Nanobody variants against a Fic-like C-terminal domain protein

The starting design is a 124-residue nanobody that rests its CDR2 and CDR3 loops, with some help from CDR1 and the framework, against a Bacillota target, the Filamentation induced by cAMP protein Fic-like C-terminal domain-containing protein. All structures and outcomes here are computed predictions, and none comes from an assay.

Target sequence: MNHNLVGDIHQVTHQDAELSTVSEQILAFCTKTKSKKELAAFCGFKDLRNFTLKHINPLLESGQLEMTIPDKPKSRNQKYITVHSE

Starting design: EVQLVESGGGLVQPGGSLRLSCAASGFTFSKKAMSWVRQAPGKGLEWIGRIALNGRTRYNPSLESLVTISRDNSKNTLYLQMNSLRAEDTATYYCARVNFALSLGDADFGFDVWGQGTTVTVSS

Predicted complex (target, then binder):
């Protein structure tokens, strides 16, 4: 049952699978708004810059995660929330 | 060579509509988030909105009711639909490629590729 994926899913590489696992943790945790620091702490990362580059940024680019203040990307009050399909 | 080329600008009457296009080349368009930015004469840059890989859009709240961003990955083209145009919407409109690698945790989004811009004039 779990091997059936609907849609245009391409083959997942090993690297993509690892990113997907951390990505799933982020997306599950951000059902309510979270700061970048909270996300890194939840996922067990001490290097905030590396965590952002490897795990947050791809989710923002894909559209699965979004900033709560999207028009002010420099906001010190910026938080992140999981975007549910509409 | 990476390029973004806007088109579709021109003179339009108040209350009118206009669709701008941005033709992308030299990179895998379908794998990049894209943005529209505008600059009115004598003013700073104003972010209009962004479209992600999955087609989800986010807009500047002050413009959200006036604009719609879409993309056609088969044509490597980004679109900006503008409706109910006002004189204050007179500006040069730029498409830009988003670069999330620039420390998004500190909210410092950069645009690493810009188009030349297309000018929209709203005048009666």
């Amino acid at each position: 049952m779990n091997h059936n994926l609907v849609g245009d899913i391409h083959q997942v590489t090993h690297q993509d699978a690892e990113l997907s696992t951390v990505s799933e943790q982020i997306l599950a945790f951000c059902t309510k708004t979270k700061s970048k620091k909270e996300l890194a702490a939840f996922c067990g990362f001490k290097d905030l810059r590396n965590f952002t580059l490897k795990h947050i940024n791809p989710l923002l680019e894909s559209g699965q995660l979004e900033m709560t203040i999207p028009d002010k990307p420099k906001s010190r009050n910026q938080k992140y929330i999981t975007v549910h399909s509409e | 060579e990476v390029q973004l080329v806007e088109s579709g600008g021109g003179l339009v009457q108040p209350g009118g509509s206009l669709r701008l296009s941005c033709a992308a080349s030299g990179f895998t368009f379908s794998k990049k988030a894209m943005s529209w930015v505008r600059q009115a004469p004598g003013k700073g840059l104003e972010w209009i909105g962004r479209i992600a890989l999955n087609g989800r859009t986010r807009y500047n709240p002050s413009l959200e009711s006036l604009v719609t961003i879409s993309r056609d990955n088969s044509k490597n083209t980004l679109y900006l639909q503008m409706n109910s145009l006002r004189a204050e919407d007179t500006a040069t409109y730029y498409c830009a490629r988003v670069n999330f690698a620039l420390s998004l945790g500190d909210a410092d989004f950069g645009f690493d590729v810009w188009g030349q811009g297309t000018t929209v004039t709203v005048s009666s």

Numbering runs sequentially along each chain and follows no antibody scheme. The binder's A33, L53 and N54 gather around E61 and S62 at the end of a target helix, while its F100 lies against N57, L60 and E61. Binder R50 forms a salt bridge with target E66, and the binder's W47, R58 and P61 cover the target loop at P70 and D71. Each trial is compared with the parent sequence, meaning the best design so far.

Trial 1 makes the swap A107V in CDR3 and ranks about the same as the start. Alanine rests against target K74, whereas valine holds no lasting contact, so that small contact appears dispensable. The parent sequence stays.

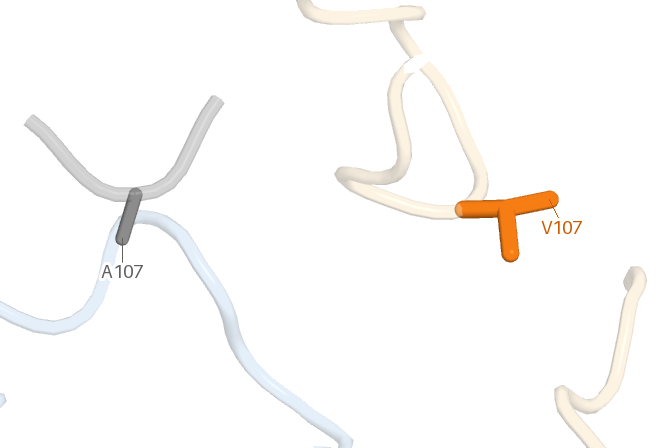
A107V, with the old binder laid onto the new pose, the old side chain gray and the new one orange; target residues, blue in close-ups, are too distant to appear. Each close-up shows one of several predicted models, with close polar atoms joined by dashes; only those that persist from model to model count as bonds in the text.

F100E, in CDR3, is predicted to bind worse in trial 2. Phenylalanine lies across target N57, L60 and E61, with a backbone hydrogen bond to N57, and the variant has no reliable pose. Glutamate probably fits poorly because it removes nonpolar surface and brings negative charge near E61.

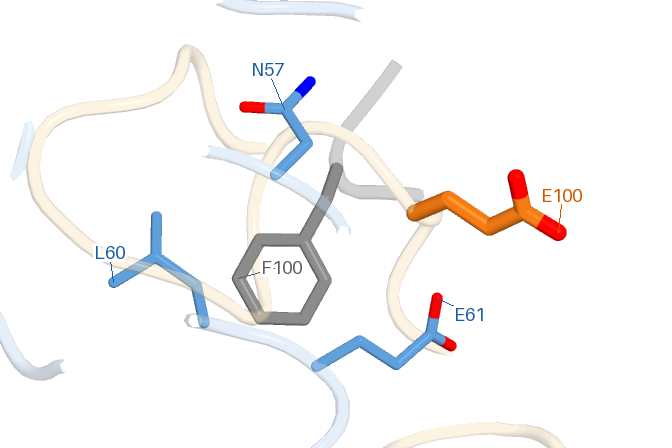
F100E laid onto the earlier pose, beside target N57, L60 and E61.

Trial 3 tries F100P at the same position, and it ranks worse. The binder again cannot be placed with confidence. Proline is uncharged, but it lacks the broad aromatic ring and constrains the backbone, either of which could disturb the fit against the target helix.

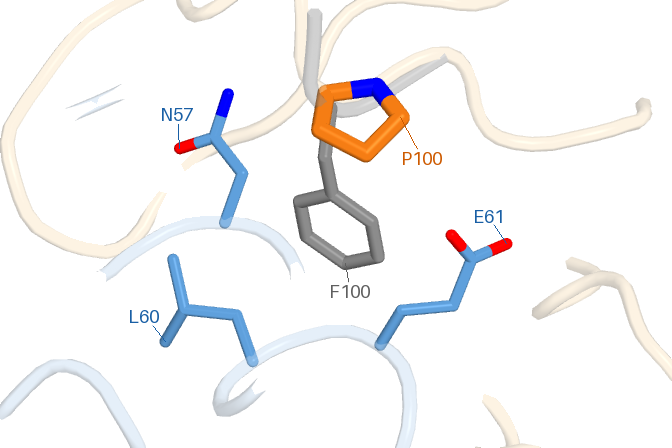
F100P laid onto the earlier pose, beside target N57, L60 and E61.

With R56H in CDR2, trial 4, the modelled interface improves greatly. Both side chains touch target V83. Elsewhere, binder R58 gains a hydrogen bond to the backbone of target T68, and binder F109 leaves target P73. A compact, mostly neutral ring may suit this spot better than a long cation, though the contacts hardly explain so large a gain. R56H enters the parent sequence.

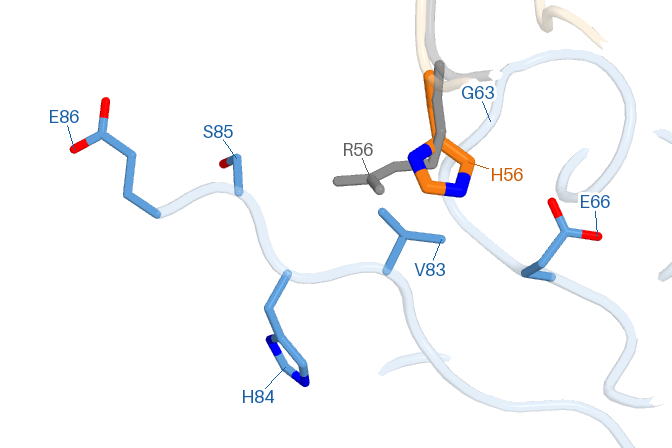
R56H with target G63, E66 and V83 through E86.

Trial 5 introduces G110R in CDR3, which ranks far worse. Glycine only grazes target P73, and the arginine variant has no dependable pose. The loop may need glycine's flexibility, or it may lack room for a large charged side chain.

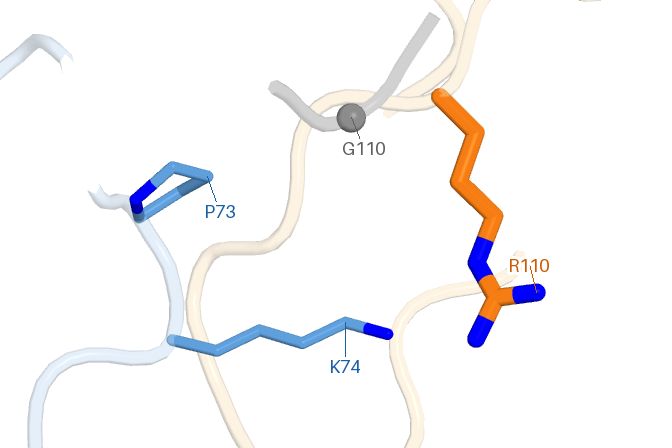
G110R near target P73 and K74.

In trial 6, A33K in CDR1 is predicted to bind far worse. Alanine's backbone forms a hydrogen bond with target E61, and with lysine no convincing pose emerges. A positive charge might seem a natural partner for E61, but such a close backbone approach probably leaves little space for it.

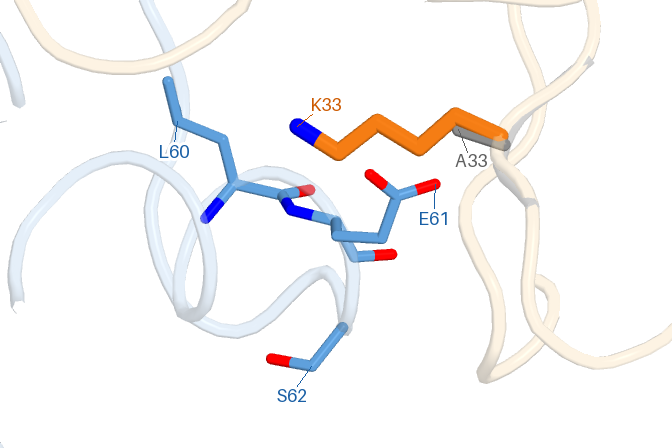
A33K laid onto the earlier pose, beside target L60, E61 and S62.

Trial 7 tests A33N, and the modelled interface deteriorates. Asparagine presses against target E61 and bonds to its backbone, replacing the bond from alanine's own backbone. Binder A107 also gains a backbone hydrogen bond to target K74. Added contacts evidently do not ensure a better design, and both swaps at position 33 suggest that a small residue fits best.

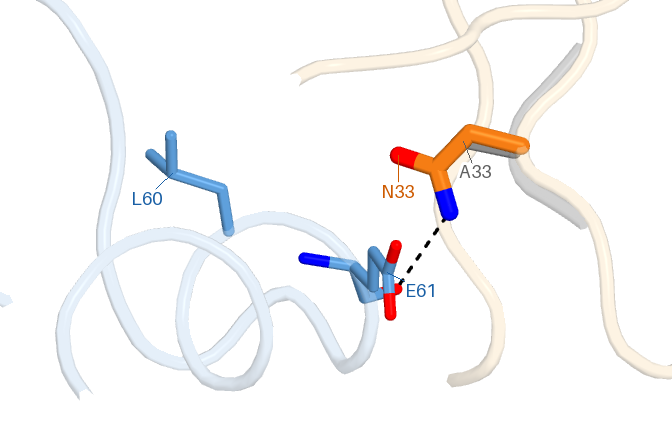
A33N beside target L60 and E61.

A101M in CDR3, trial 8, leaves the ranking about level. Alanine brushes target L53 and N57, and methionine brushes only L53. The pose shifts, bringing binder P61 onto target D71 and binder F109 onto target M67, while binder R50 and R58 lose their salt bridge to E66 and hydrogen bond to T68, respectively. These changes may offset each other, and the swap is not kept.

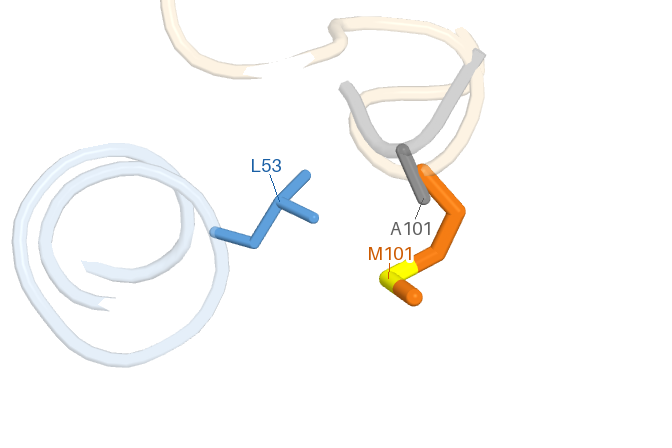
A101M near target L53, with the old binder laid onto the new pose.

Trial 9 makes S103G in CDR3 and ranks worse. Serine and glycine both merely skim target K74, so the contacts offer no explanation. Glycine may make the loop too mobile.

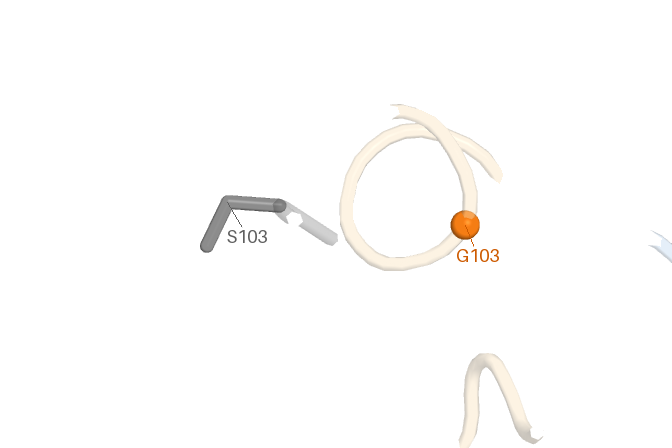
S103G, with the old binder laid onto the new pose and no target residue close enough to draw.

In trial 10, the CDR3 swap A107N is predicted to bind better. Neither residue holds a stable contact with the target in this background, but binder H56 gains a hydrogen bond to target E66. The benefit is presumably indirect, perhaps because a polar side chain suits the loop here, where valine earlier made little difference. A107N is carried forward.

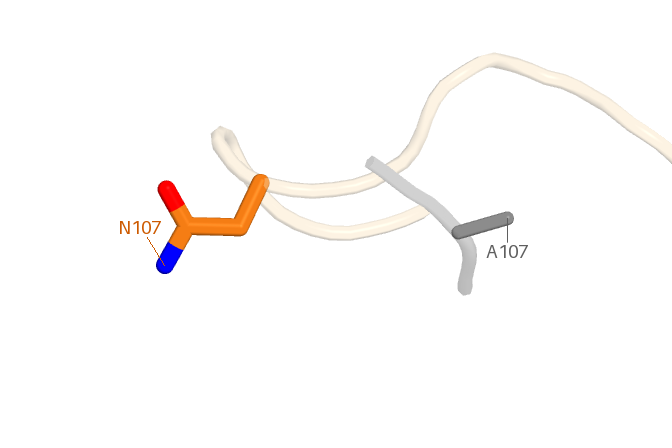
A107N, with the old binder laid onto the new pose and no target residue within drawing range.

Trial 11 brings L53T into CDR2, and the modelled interface improves. Leucine leans on target E61 and S62 and shares a backbone-to-backbone hydrogen bond with E61. Threonine gives up the S62 contact, keeps the others and adds a hydrogen bond to the E61 backbone. Binder K32 also gains a salt bridge with E61, while binder H56 loses its bond to E66. A short side chain with a hydroxyl plausibly suits the exposed backbone at a helix end. L53T joins the parent sequence.

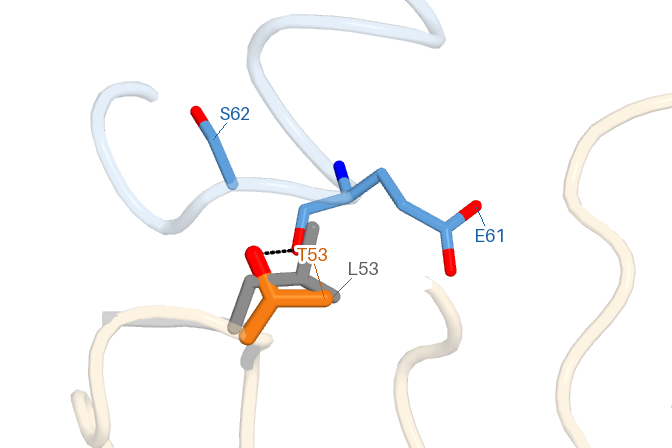
L53T beside target E61 and S62.

F100T in CDR3 ranks far worse in trial 12. Phenylalanine now covers target N57, L60, E61 and M67, with backbone hydrogen bonds to N57 and K74, whereas threonine yields no trustworthy pose. Three chemically different replacements have lost ground here, which points to a need for the large nonpolar ring.

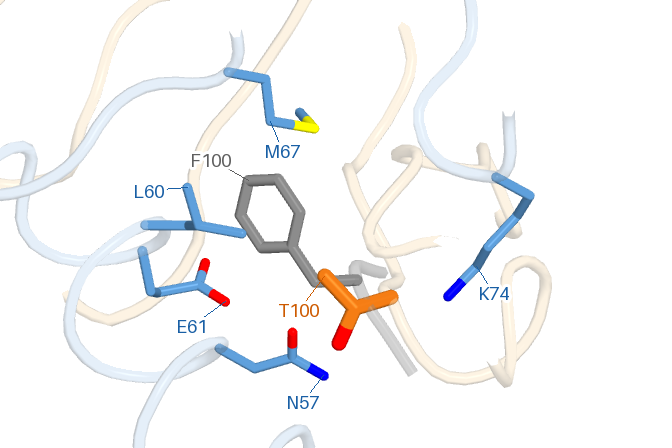
F100T laid onto the earlier pose, among target N57, L60, E61, M67 and K74.

Trial 13, R50I in CDR2, is predicted to bind far worse. Arginine pairs with target E66 and bonds to the backbone of P70, while isoleucine makes no persistent contact. The pose moves, and binder R58 takes up a salt bridge with E66. Since A101M lost the R50 salt bridge at no clear cost, arginine's reach and polarity probably matter beyond that one pairing.

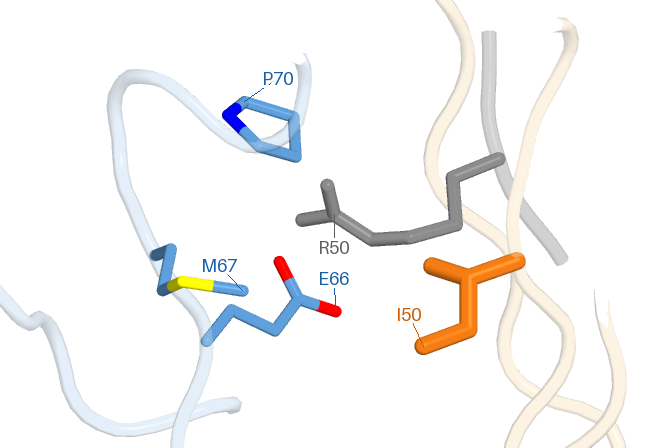
R50I with target E66, M67 and P70.

With S103L in CDR3, trial 14 ranks better. Where serine scarcely reaches target K74, leucine settles against both P73 and K74. Its binder neighbour L104 gains contacts with target R49, T52 and L53, although binder R50 loses its bond to P70 and binder F109 leaves D71. Nonpolar packing against the proline ring and the lysine's carbon chain likely helps seat the loop. S103L is kept.

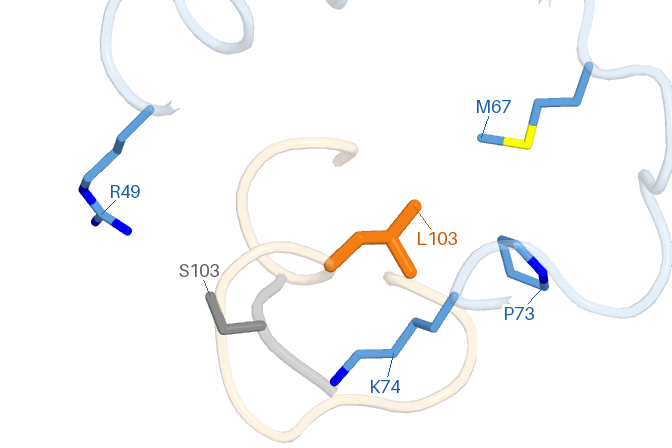
S103L with target R49, M67, P73 and K74.

Trial 15 makes L104E in CDR3, and predicted binding is essentially unchanged. Glutamate trades leucine's contacts with target R49, T52 and L53 for a salt bridge with target K36, and binder R58 loses its bond to T68. The exchange appears roughly even, and leucine stays.

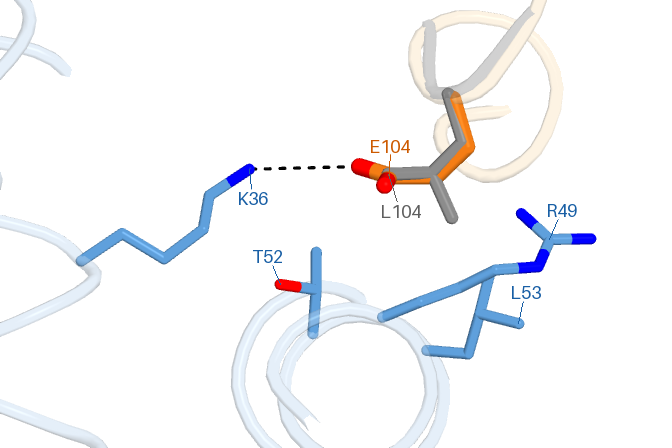
L104E with target K36, R49, T52 and L53.

L104Y, in trial 16, ranks alongside the parent sequence. Tyrosine keeps leucine's contacts with target R49, T52 and L53 and adds a hydrogen bond to T52, without evident benefit. This position seems to accept varied chemistry, and the swap is not carried forward.

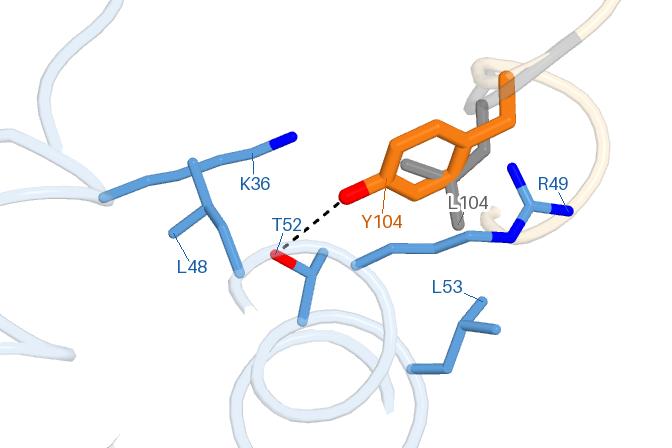
L104Y with target K36, L48, R49, T52 and L53.

Trial 17 makes N54Q in CDR2, and the modelled interface deteriorates. Glutamine still touches target S62 and keeps the backbone-to-backbone bond, but it loses asparagine's side-chain bond to the S62 backbone and the contact with G63. Binder R58 also loses its bond to T68. The extra methylene probably carries the amide past its partner.

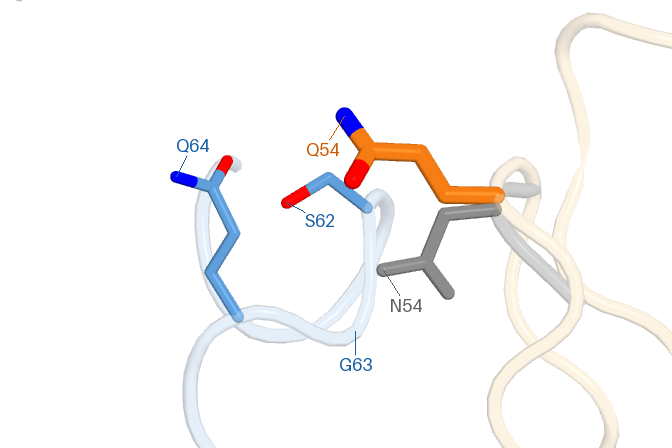
N54Q beside target S62, G63 and Q64.

In trial 18, L103Y in CDR3 is predicted to bind worse. Tyrosine retains the contacts with target P73 and K74 and reaches M67, while binder D108 gains a salt bridge with K74. These additions do not account for the decline, though the larger, stiffer side chain may fit less comfortably than leucine.

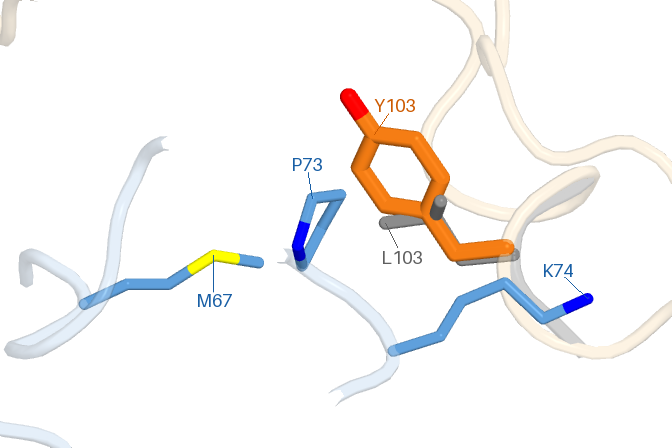
L103Y with target M67, P73 and K74.

Trial 19 tries R58D in CDR2 and ranks about the same. Arginine lies against target E66 and P70 and bonds to the backbones of M67 and T68. Aspartate keeps only the P70 contact and sits near the like charge of E66. Binder H56 regains its bond to E66, while binder R50 loses its salt bridge and binder F100 leaves M67. The contacts do not explain this tolerance, and the parent sequence stands.

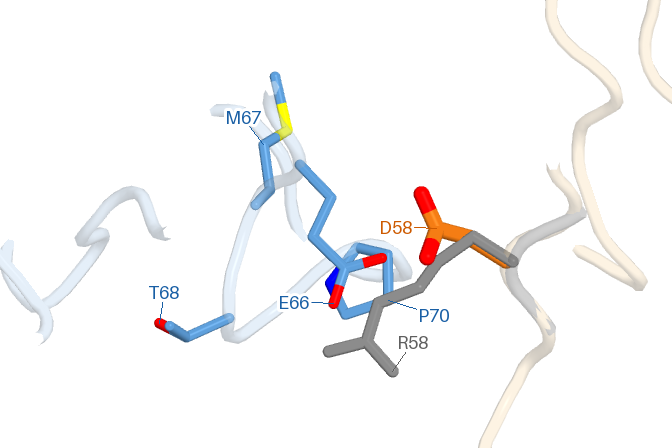
R58D with target E66, M67, T68 and P70.

The best design overall is that of trial 14, carrying L53T, R56H, S103L and A107N. It ranks far better than the start, and its interface is predicted with confidence.

Final design: EVQLVESGGGLVQPGGSLRLSCAASGFTFSKKAMSWVRQAPGKGLEWIGRIATNGHTRYNPSLESLVTISRDNSKNTLYLQMNSLRAEDTATYYCARVNFALLLGDNDFGFDVWGQGTTVTVSS

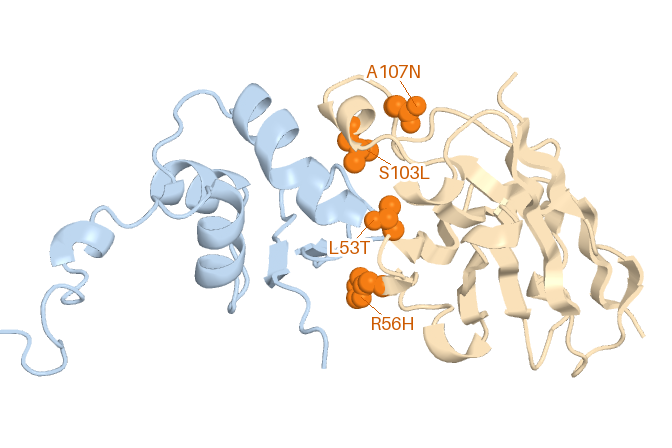
The final complex, with the target pale blue, the binder pale orange and the side chains that differ from the start as orange spheres.

Against this target, the predictions favor a close, polar fit around the helix end at E61 and S62. On the binder that means a small alanine at 33, threonine at 53 and asparagine at 54, with K32 supplying a salt bridge. They also favor phenylalanine at 100 over target N57, L60, E61 and M67, arginine at 50 facing target E66, and leucine at 103 against target P73 and K74. Histidine at 56, beside target V83, gives the largest single gain, and asparagine at 107 seems to help indirectly.

Binder positions 58, 101 and 104 tolerate the swaps tried. The predictions argue against replacing F100 or R50, enlarging A33 or N54, putting arginine at 110, or using glycine or tyrosine at 103. At positions 33 and 103 especially, they favor a side chain of suitable size over one that simply makes more contacts.